# Nanobody mutations against a bacterial arsenate reductase

The target was a bacterial arsenate reductase.

Target sequence: MYELIADKMTILYGIKNCDSVKKARLWLDNHEVTYQFHDFRVDGLSPEQLADFIDKAGWENLLNKRSTSWRQLDDQQKTNLNVSKATSLMLDNLTLIKRPVLETGEQLFIGFNTEKYQTLL

Starting nanobody, numbered sequentially along the chain: QVQLVESGGGLVQAGGSLRLSCAASGSTDSIVFTGWYRQAPGKERELVAAIFTIIDFIYYADSVKGRFTISRDNAKNTVYLQMNSLKPEDTAVYYCAAKPRGRRYDYWGQGTQVTVSS

This is the structural model for those sequences.
């Protein structure tokens, strides 16, 4: 029943004050793309939402190994990574997820990329 | 279309065990998530345990880790929640949910009451 209403929603996920997220929001606003903003620090992210991201993009593409949160993990947490371990890490700390994430229909774009964002038009 | 029927709830003393069952029927081939939620009176519904088959991941809420085990029997199209070392705070209506790929539509069971007396 509700599936027909939600089939074209565009959602931008990230952290409000992150530079790349600000750039993405400015681009979307300037091109009059309708979207919802989902702030990881305010809205969280459910296990279901993260599993969907992983299915669409792969855990390796989602995991932010350049973050302070990654550097603070101990060696055992960083070794022998697989989908299960990465999923648990990202659920425990959403700053381990790359940002922004743009969800449009069944597609997921990781990071801000103007060439990929152009397909929204 | 998928139909979900929970069973196995009831009254149990603290420290006891129950096993919940969630039998699925219908077109289950597209289901990528099957899980157990619970809702206590006046509280929001929370995910307790789930099998995310598409990514081969099993999730447990922190409050139940080490006490609850989720499993499935593919031949019976049934997911189980083994609940051990039950506490009064585990008292809730437990719901089975199944989600198809792409977040188009969620299926929910009717719920089964679990009551843990002190």
């Amino acid at each position: 029943m509700y599936e027909l209403i939600a089939d074209k929603m565009t959602i931008l996920y990230g952290i409000k004050n992150c530079d790349s997220v600000k750039k993405a929001r400015l681009w979307l606003d300037n091109h009059e793309v309708t979207y919802q903003f989902h702030d990881f620090r305010v809205d969280g992210l459910s296990p279901e939402q993260l599993a969907d991201f992983i299915d669409k993009a792969g855990w390796e593409n989602l995991l932010n190994k350049r973050s302070t949160s990654w550097r603070q993990l101990d060696d055992q947490q960083k070794t022998n990574l697989n989908v299960s371990k990465a999923t648990s890490l990202m659920l425990d700390n959403l700053t381990l997820i790359k940002r922004p994430v743009l969800e449009t229909g069944e597609q997921l774009f990781i990071g801000f990329n103007t060439e990929k964002y152009q397909t929204l038009l | 279309q998928v139909q979900l029927v929970e069973s196995g709830g009831g009254l149990v003393q603290a420290g006891g065990s129950l096993r919940l069952s969630c039998a699925a029927s219908g077109s289950t081939d597209s289901i990528v998530f099957t899980g157990w939620y619970r809702q206590a009176p006046g509280k929001e519904r929370e995910l307790v345990a789930a099998i995310f088959t598409i990514i081969d991941f099993i999730y447990y809420a922190d409050s139940v880790k080490g006490r609850f085990t989720i499993s499935r029997d593919n031949a019976k199209n049934t997911v189980y929640l083994q609940m051990n070392s039950l506490k009064p705070e585990d008292t809730a209506v437990y719901y089975c949910a199944a989600k198809p790929r792409g977040r188009r539509y969620d299926y929910w069971g009717q719920g089964t009451q679990v009551t843990v007396s002190s």

All structures and effects described here were computed, so they are plausible predictions that no measurement has verified.

## The CDR2 tip and the CDR3 arginines

Round 1 combined I55V and F57V in CDR2. The binder's I55 had packed against target A51, I54 and D55, and its F57 against target S84, T87 and L91. The predicted verdict was that the pair destabilized binding, and the starting design remained the incumbent. The variant could not be placed reliably on the target. Lost hydrophobic bulk was a plausible cause, though neither mutation could be blamed individually.

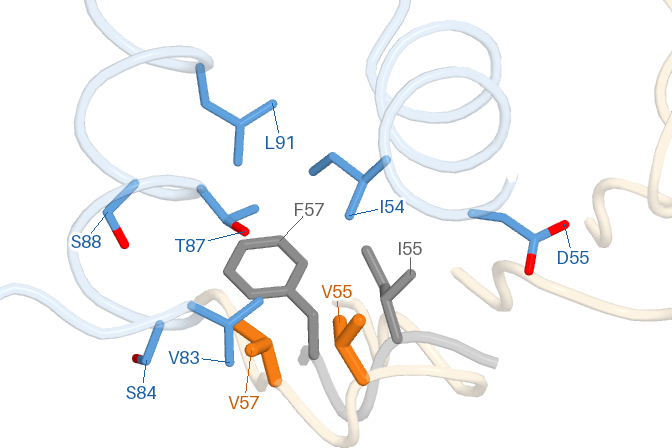
I55V and F57V, with old side chains in gray, new ones in orange, and target residues including I54, D55, T87 and L91 in blue. Each close-up shows one of several predicted models, with close polar atoms joined by dashes; the text follows the consensus of the predictions, so the two can differ.

Round 2 made R104H in CDR3, where the arginine had no consistent partner. With this mutation included, the binder was expected to track the incumbent closely, and it was not kept. Histidine found no partner either, so the position probably contributed little in this pose.

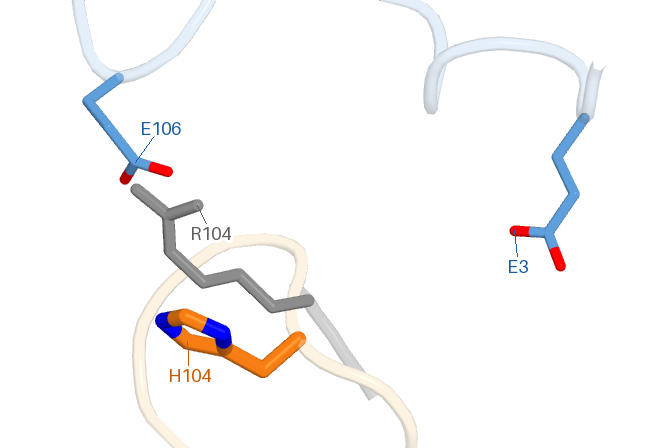
R104H, with target E3 and E106.

Round 3 tried F57I alone, replacing the ring that lay against target S84, T87 and L91. Predicted affinity fell steeply relative to the incumbent, and no dependable pose emerged. Since isoleucine is also hydrophobic, this patch seemed to need the reach or flat face of the ring.

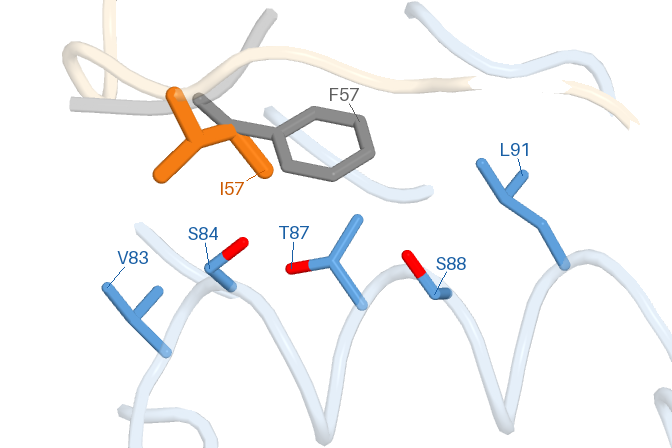
F57I, with target V83, S84, T87, S88 and L91.

Round 4 introduced R103N at a CDR3 arginine that only grazed target Y13, D52 and E103. The variant was modelled to bind about as tightly as the incumbent, which stayed. Asparagine made no lasting contact, suggesting that those glancing interactions had been worth little.

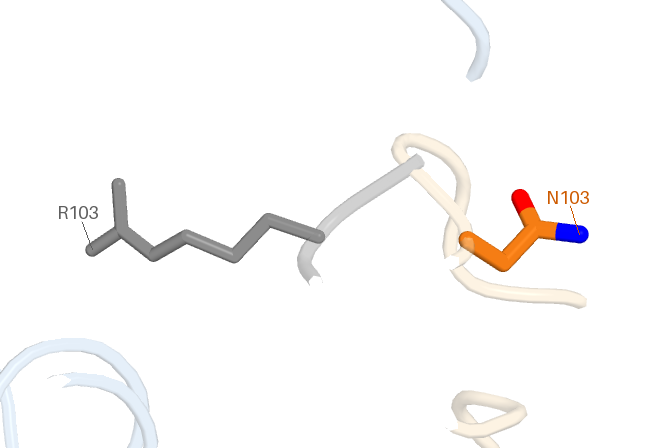
R103N, with the old binder laid onto the new pose and no target residue near enough to draw.

## Along the target helix from P47 to D55

Round 5 paired F52L in CDR2 with R103Q. The phenylalanine had rested on target P47, E48 and A51, while the arginine brushed target Y13, D52 and E103. Predicted binding improved, and the double mutant became the incumbent.

Leucine kept target P47 and A51 but let go of E48, and glutamine had no regular partner. The pose shifted: binder R104 reached target A6, binder D106 approached the like-charged target E48, and framework Y37 lost its hydrogen bond to that glutamate. The smaller leucine may have let the nanobody settle differently, but its contribution could not be separated from the glutamine's.

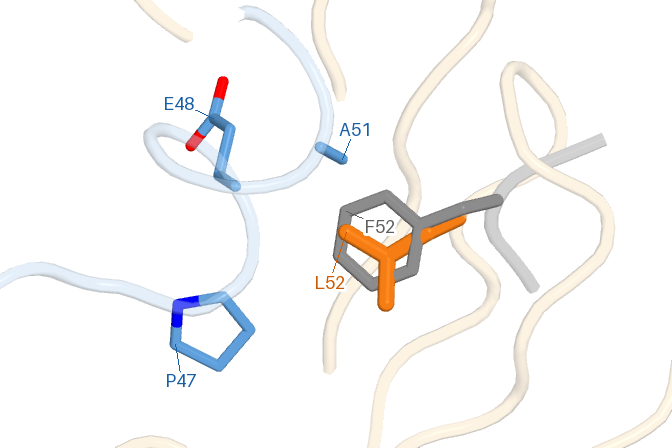
F52L, with target P47, E48 and A51.

Round 6 made I54Y and F57L in CDR2, where the isoleucine had touched target A51 and D55 and the phenylalanine target S84, T87 and L91. The computed verdict was a severe destabilization of binding. Tyrosine added target D52, and binder R104 gained packing on target I11 and a salt bridge to target E103. However, the new leucine fell short of target L91, and binder L52 left target P47. Losing the ring was a likely cause, given round 3, although tyrosine may have shared the blame.

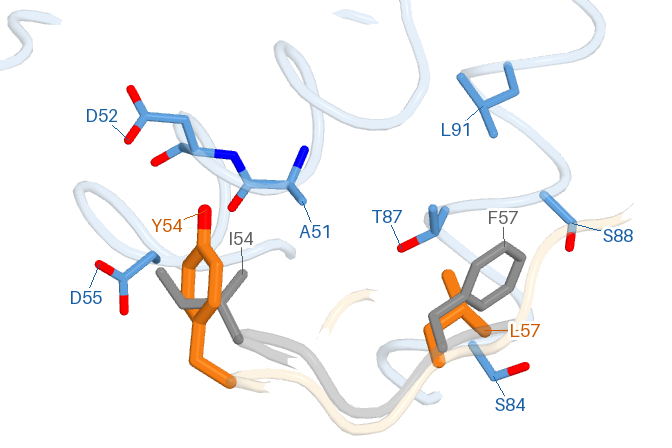
I54Y and F57L, with target residues including A51, D52, D55, T87 and L91.

Round 7 tested V32I in CDR1, at a valine with no persistent contact. Carrying it, the binder was predicted to keep pace with the incumbent, which was retained. Isoleucine reached target D52 and D55, and binder Y37 regained its hydrogen bond to target E48. Among other rearrangements, binder L52, I55 and R104 lost target P47, A51 and A6, respectively. Gains and losses may have cancelled.

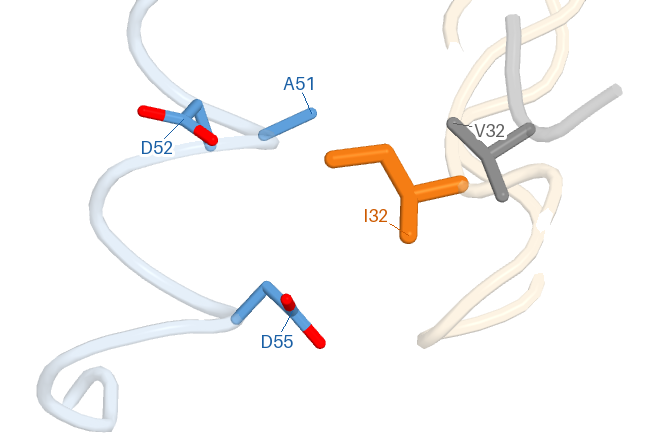
V32I, with target A51, D52 and D55.

Round 8 made D106N in CDR3, at the aspartate lying near target E48. For this variant, computed affinity fell relative to the incumbent. Asparagine only skimmed the glutamate, and binder R104 came off target A6. The contacts did not explain the result: removing a like charge should ordinarily help, and round 7 had lost the same packing at no net cost.

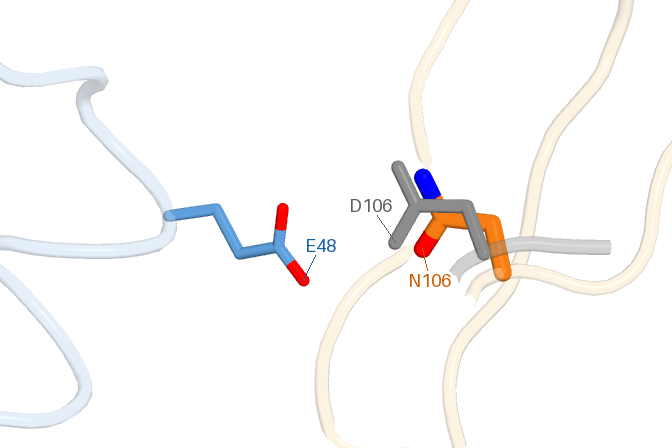
D106N, with target E48.

Round 9 placed I54K in CDR2, where isoleucine had leaned on target A51 and D55. The variant was predicted to bind about as tightly as the incumbent and was not adopted. Lysine still packed against target D55 and formed a salt bridge with target D52, while binder R104 again left target A6. An exposed ion pair often barely repays the cost of shedding water, which may have been the case here.

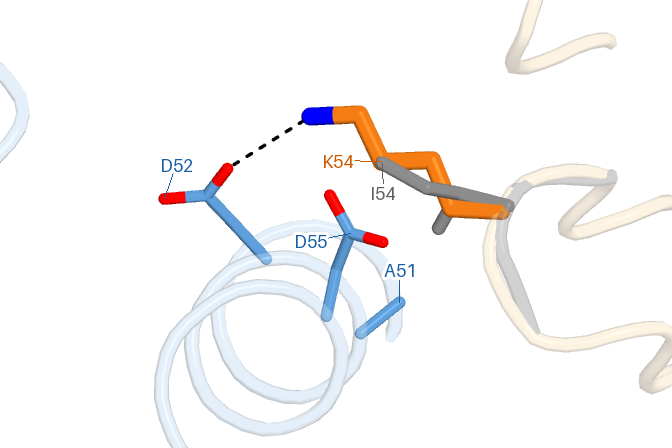
I54K, with target A51, D52 and D55.

## Between the target helices and around D55

Round 10 tried I55V by itself. In the incumbent, this binder isoleucine sat against target A51 and I54. Modelled binding improved, and I55V was carried forward alongside F52L and R103Q.

Valine kept those partners and added target V83 and T87, bridging the two helices. Binder D56 gained a backbone hydrogen bond to target S84, although binder L52 lost target A51 and binder F57 lost target S84. The shorter side chain probably let the loop seat more snugly. In hindsight, this pointed to F57V as the liability in round 1, though the background had since changed.

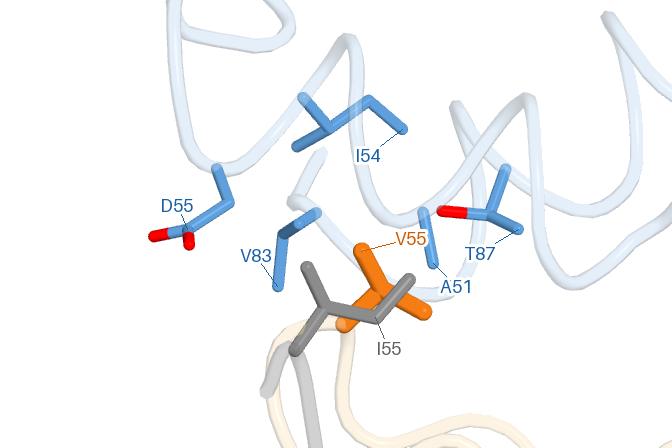
I55V, with target A51, I54, D55, V83 and T87.

Round 11 made R101I, replacing the CDR3 arginine that formed a salt bridge with target D55. The change was predicted to destabilize binding. Isoleucine made no sustained contact, presumably because it had neither the length nor the charge to engage the aspartate.

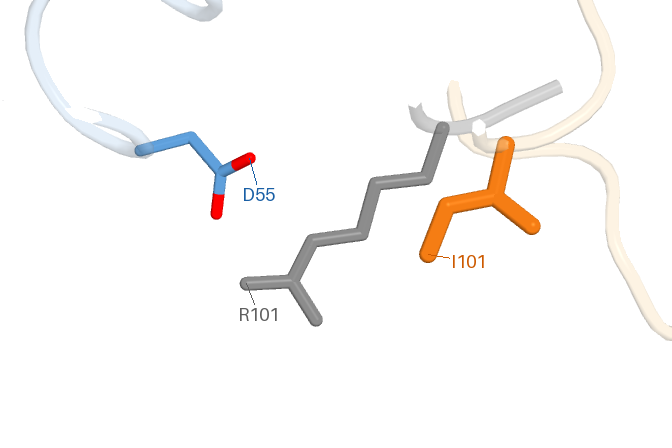
R101I, with target D55.

## Around target P47, E48 and L91

Round 12 combined L52I and F57V. The leucine had touched target P47, and the ring had covered target T87, S88 and L91. With both mutations included, the binder was expected to underperform the incumbent by a wide margin. Isoleucine moved to target A51, and valine met target S84 and T87 but missed L91. Binder F33 and Y37 gained contacts, but binder V55 lost target A51 and I54, and binder D56 lost its hydrogen bond. CDR2 seemed to have been unseated, by either mutation or both.

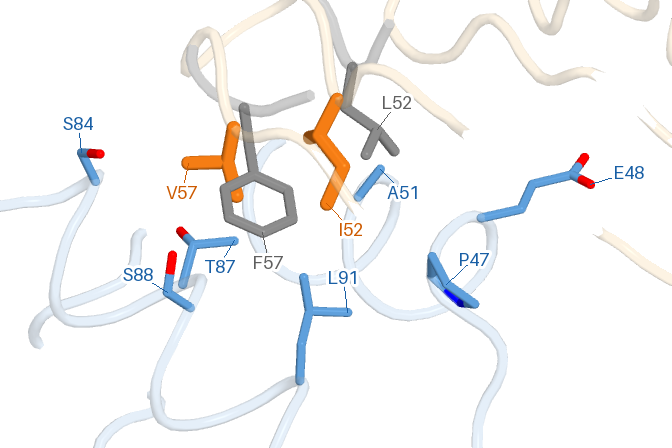
L52I and F57V, with target residues including P47, A51, S84, T87 and L91.

Round 13 tested F33M in CDR1, where the ring lay against target E48. Predicted affinity dropped below the incumbent's. Methionine still touched the glutamate, and binder R104, D106 and W108 gained backbone-to-backbone hydrogen bonds with target I5, E3 and M1, respectively. These contacts did not account for the drop, though a flexible chain may have packed less well than a rigid ring.

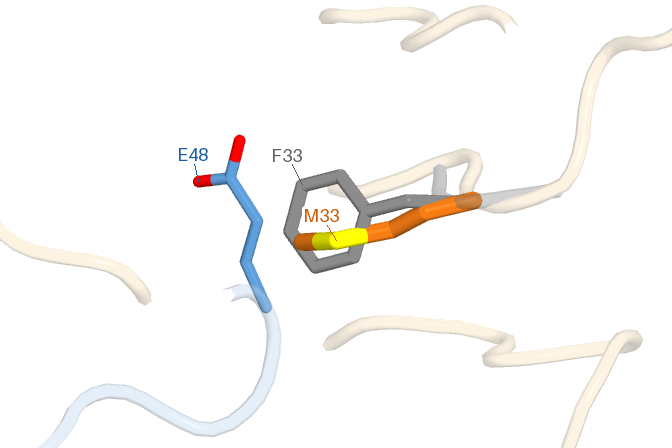
F33M, with target E48.

Round 14 made L52M at the leucine resting on target P47. This variant was computed to bind about as tightly as the incumbent, so leucine stayed. Methionine made the same contact, suggesting that either hydrophobic side chain could cover the proline.

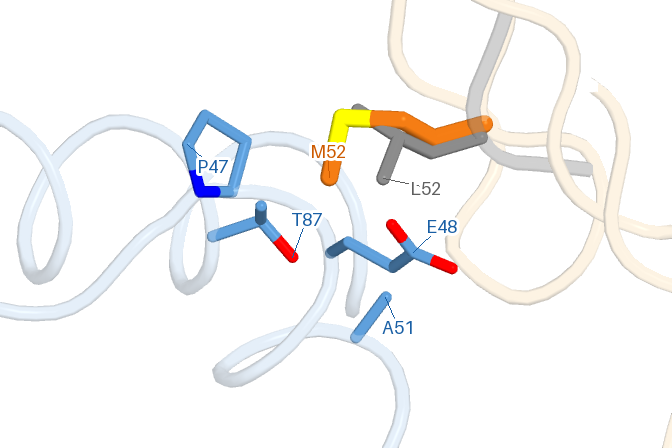
L52M, with target P47, E48, A51 and T87.

Round 15 joined S30N, at a CDR1 serine with no settled contact, to F57G, at the ring over target T87, S88 and L91. Predicted binding worsened. Neither new residue engaged the target consistently. The missing ring was the likelier cause, although it was not isolated, and the contacts left unexplained why the penalty was milder than with F57I.

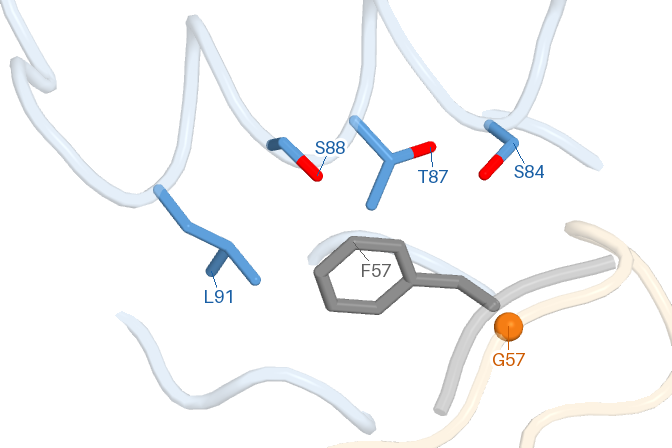
F57G, with target S84, T87, S88 and L91.

## The core and rim of the interface

Round 16 paired F33Y with V55E. The phenylalanine had contacted target E48, and the valine had nestled among target A51, I54, V83 and T87. The predicted verdict was strongly destabilizing, with no trustworthy pose to inspect. Burying a carboxylate in that largely nonpolar site was probably costly, though the tyrosine's effect remained unknown.

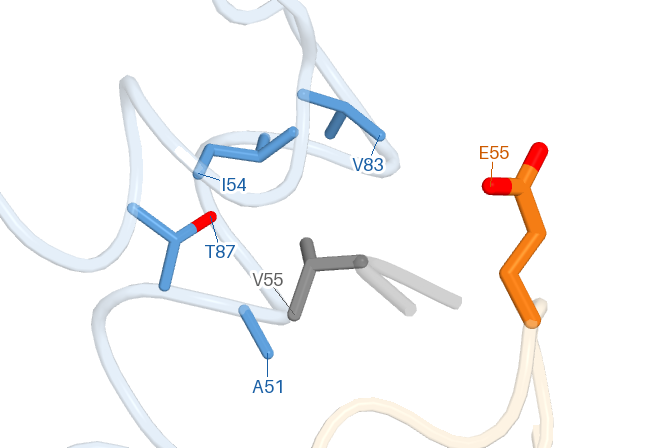
V55E, with the variant laid onto the earlier design's pose beside target A51, I54, V83 and T87.

Round 17 made F33E alone, again at the ring beside target E48. As long as it carried this mutation, the binder was expected to fall far behind the incumbent. No reliable pose was found. Setting one glutamate against another probably added repulsion to the loss of the ring, consistent with the smaller penalty for neutral methionine.

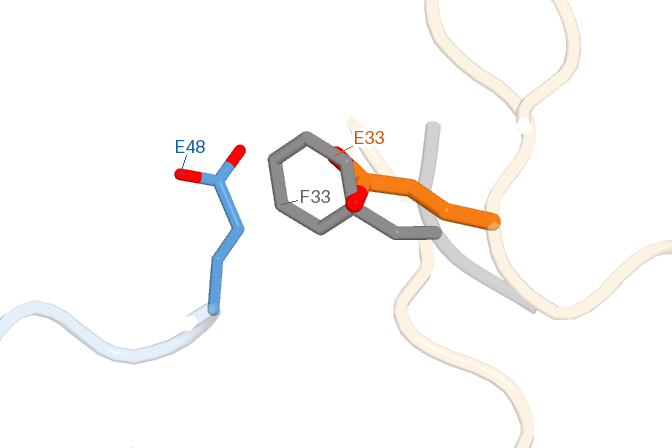
F33E, with target E48.

Round 18 combined D56G and R104S. The aspartate had made a backbone hydrogen bond with target S84, and the arginine had lain against target A6. Computed affinity fell sharply relative to the incumbent. Glycine only brushed target S84, serine had no stable partner, and binder V55 lost target T87, although binder L52 regained target A51. Glycine may have loosened the CDR2 turn, but the mutations were not tested separately.

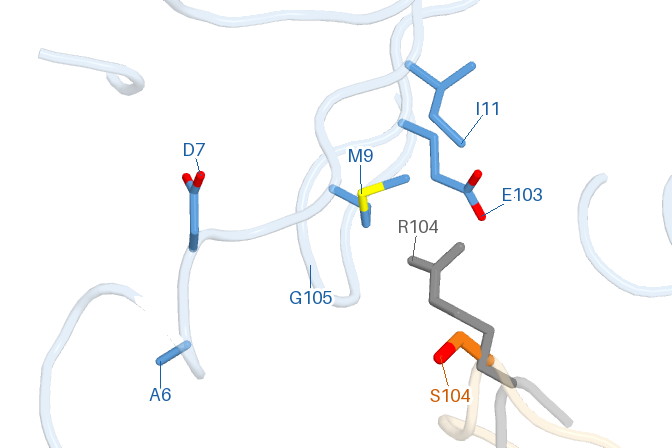
R104S, with target residues including A6, M9, I11 and E103.

## What the target wants from a binder

The best design was the incumbent from round 10, carrying F52L, I55V and R103Q. It had a confidently modelled interface and was predicted to bind far better than the starting nanobody.

Final sequence: QVQLVESGGGLVQAGGSLRLSCAASGSTDSIVFTGWYRQAPGKERELVAAILTIVDFIYYADSVKGRFTISRDNAKNTVYLQMNSLKPEDTAVYYCAAKPRGQRYDYWGQGTQVTVSS

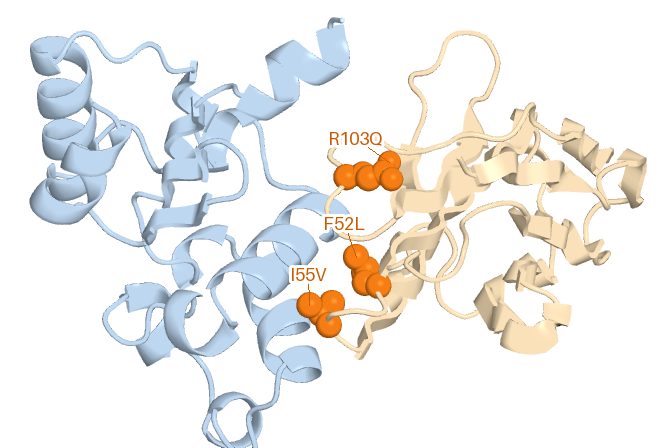
The final complex, with the target in pale blue, the binder in pale orange and side chains that differ from the start as orange spheres.

The predictions favored a hydrophobic CDR2 fitted across two target helices. That meant a compact valine at binder position 55, between target A51, I54, V83 and T87, and phenylalanine at position 57, over target T87, S88 and L91. Between them, binder D56 supplied a backbone hydrogen bond to target S84. Leucine or methionine suited binder position 52, which covered target P47 together with the binder's L47 and Y59, neither of which was varied.

On the target's acidic side, the predictions favored phenylalanine at binder position 33 against target E48, and arginine at position 101 opposite target D55. Binder K99 also formed a salt bridge with target E48, but went untested. Aspartate was preferred to asparagine at binder position 106, for no evident reason. Binder positions 32, 54 and 103 tolerated the single mutations tried.

The changes to avoid, on these predictions, were replacing binder F33 or F57, removing the charge of binder R101, and putting an acid at position 33. Paired mutations also cast suspicion on an acid at binder position 55 and glycine at 56. Extra contacts at the rim did not reliably improve predicted binding, which seemed to depend more on the fit of the central side chains.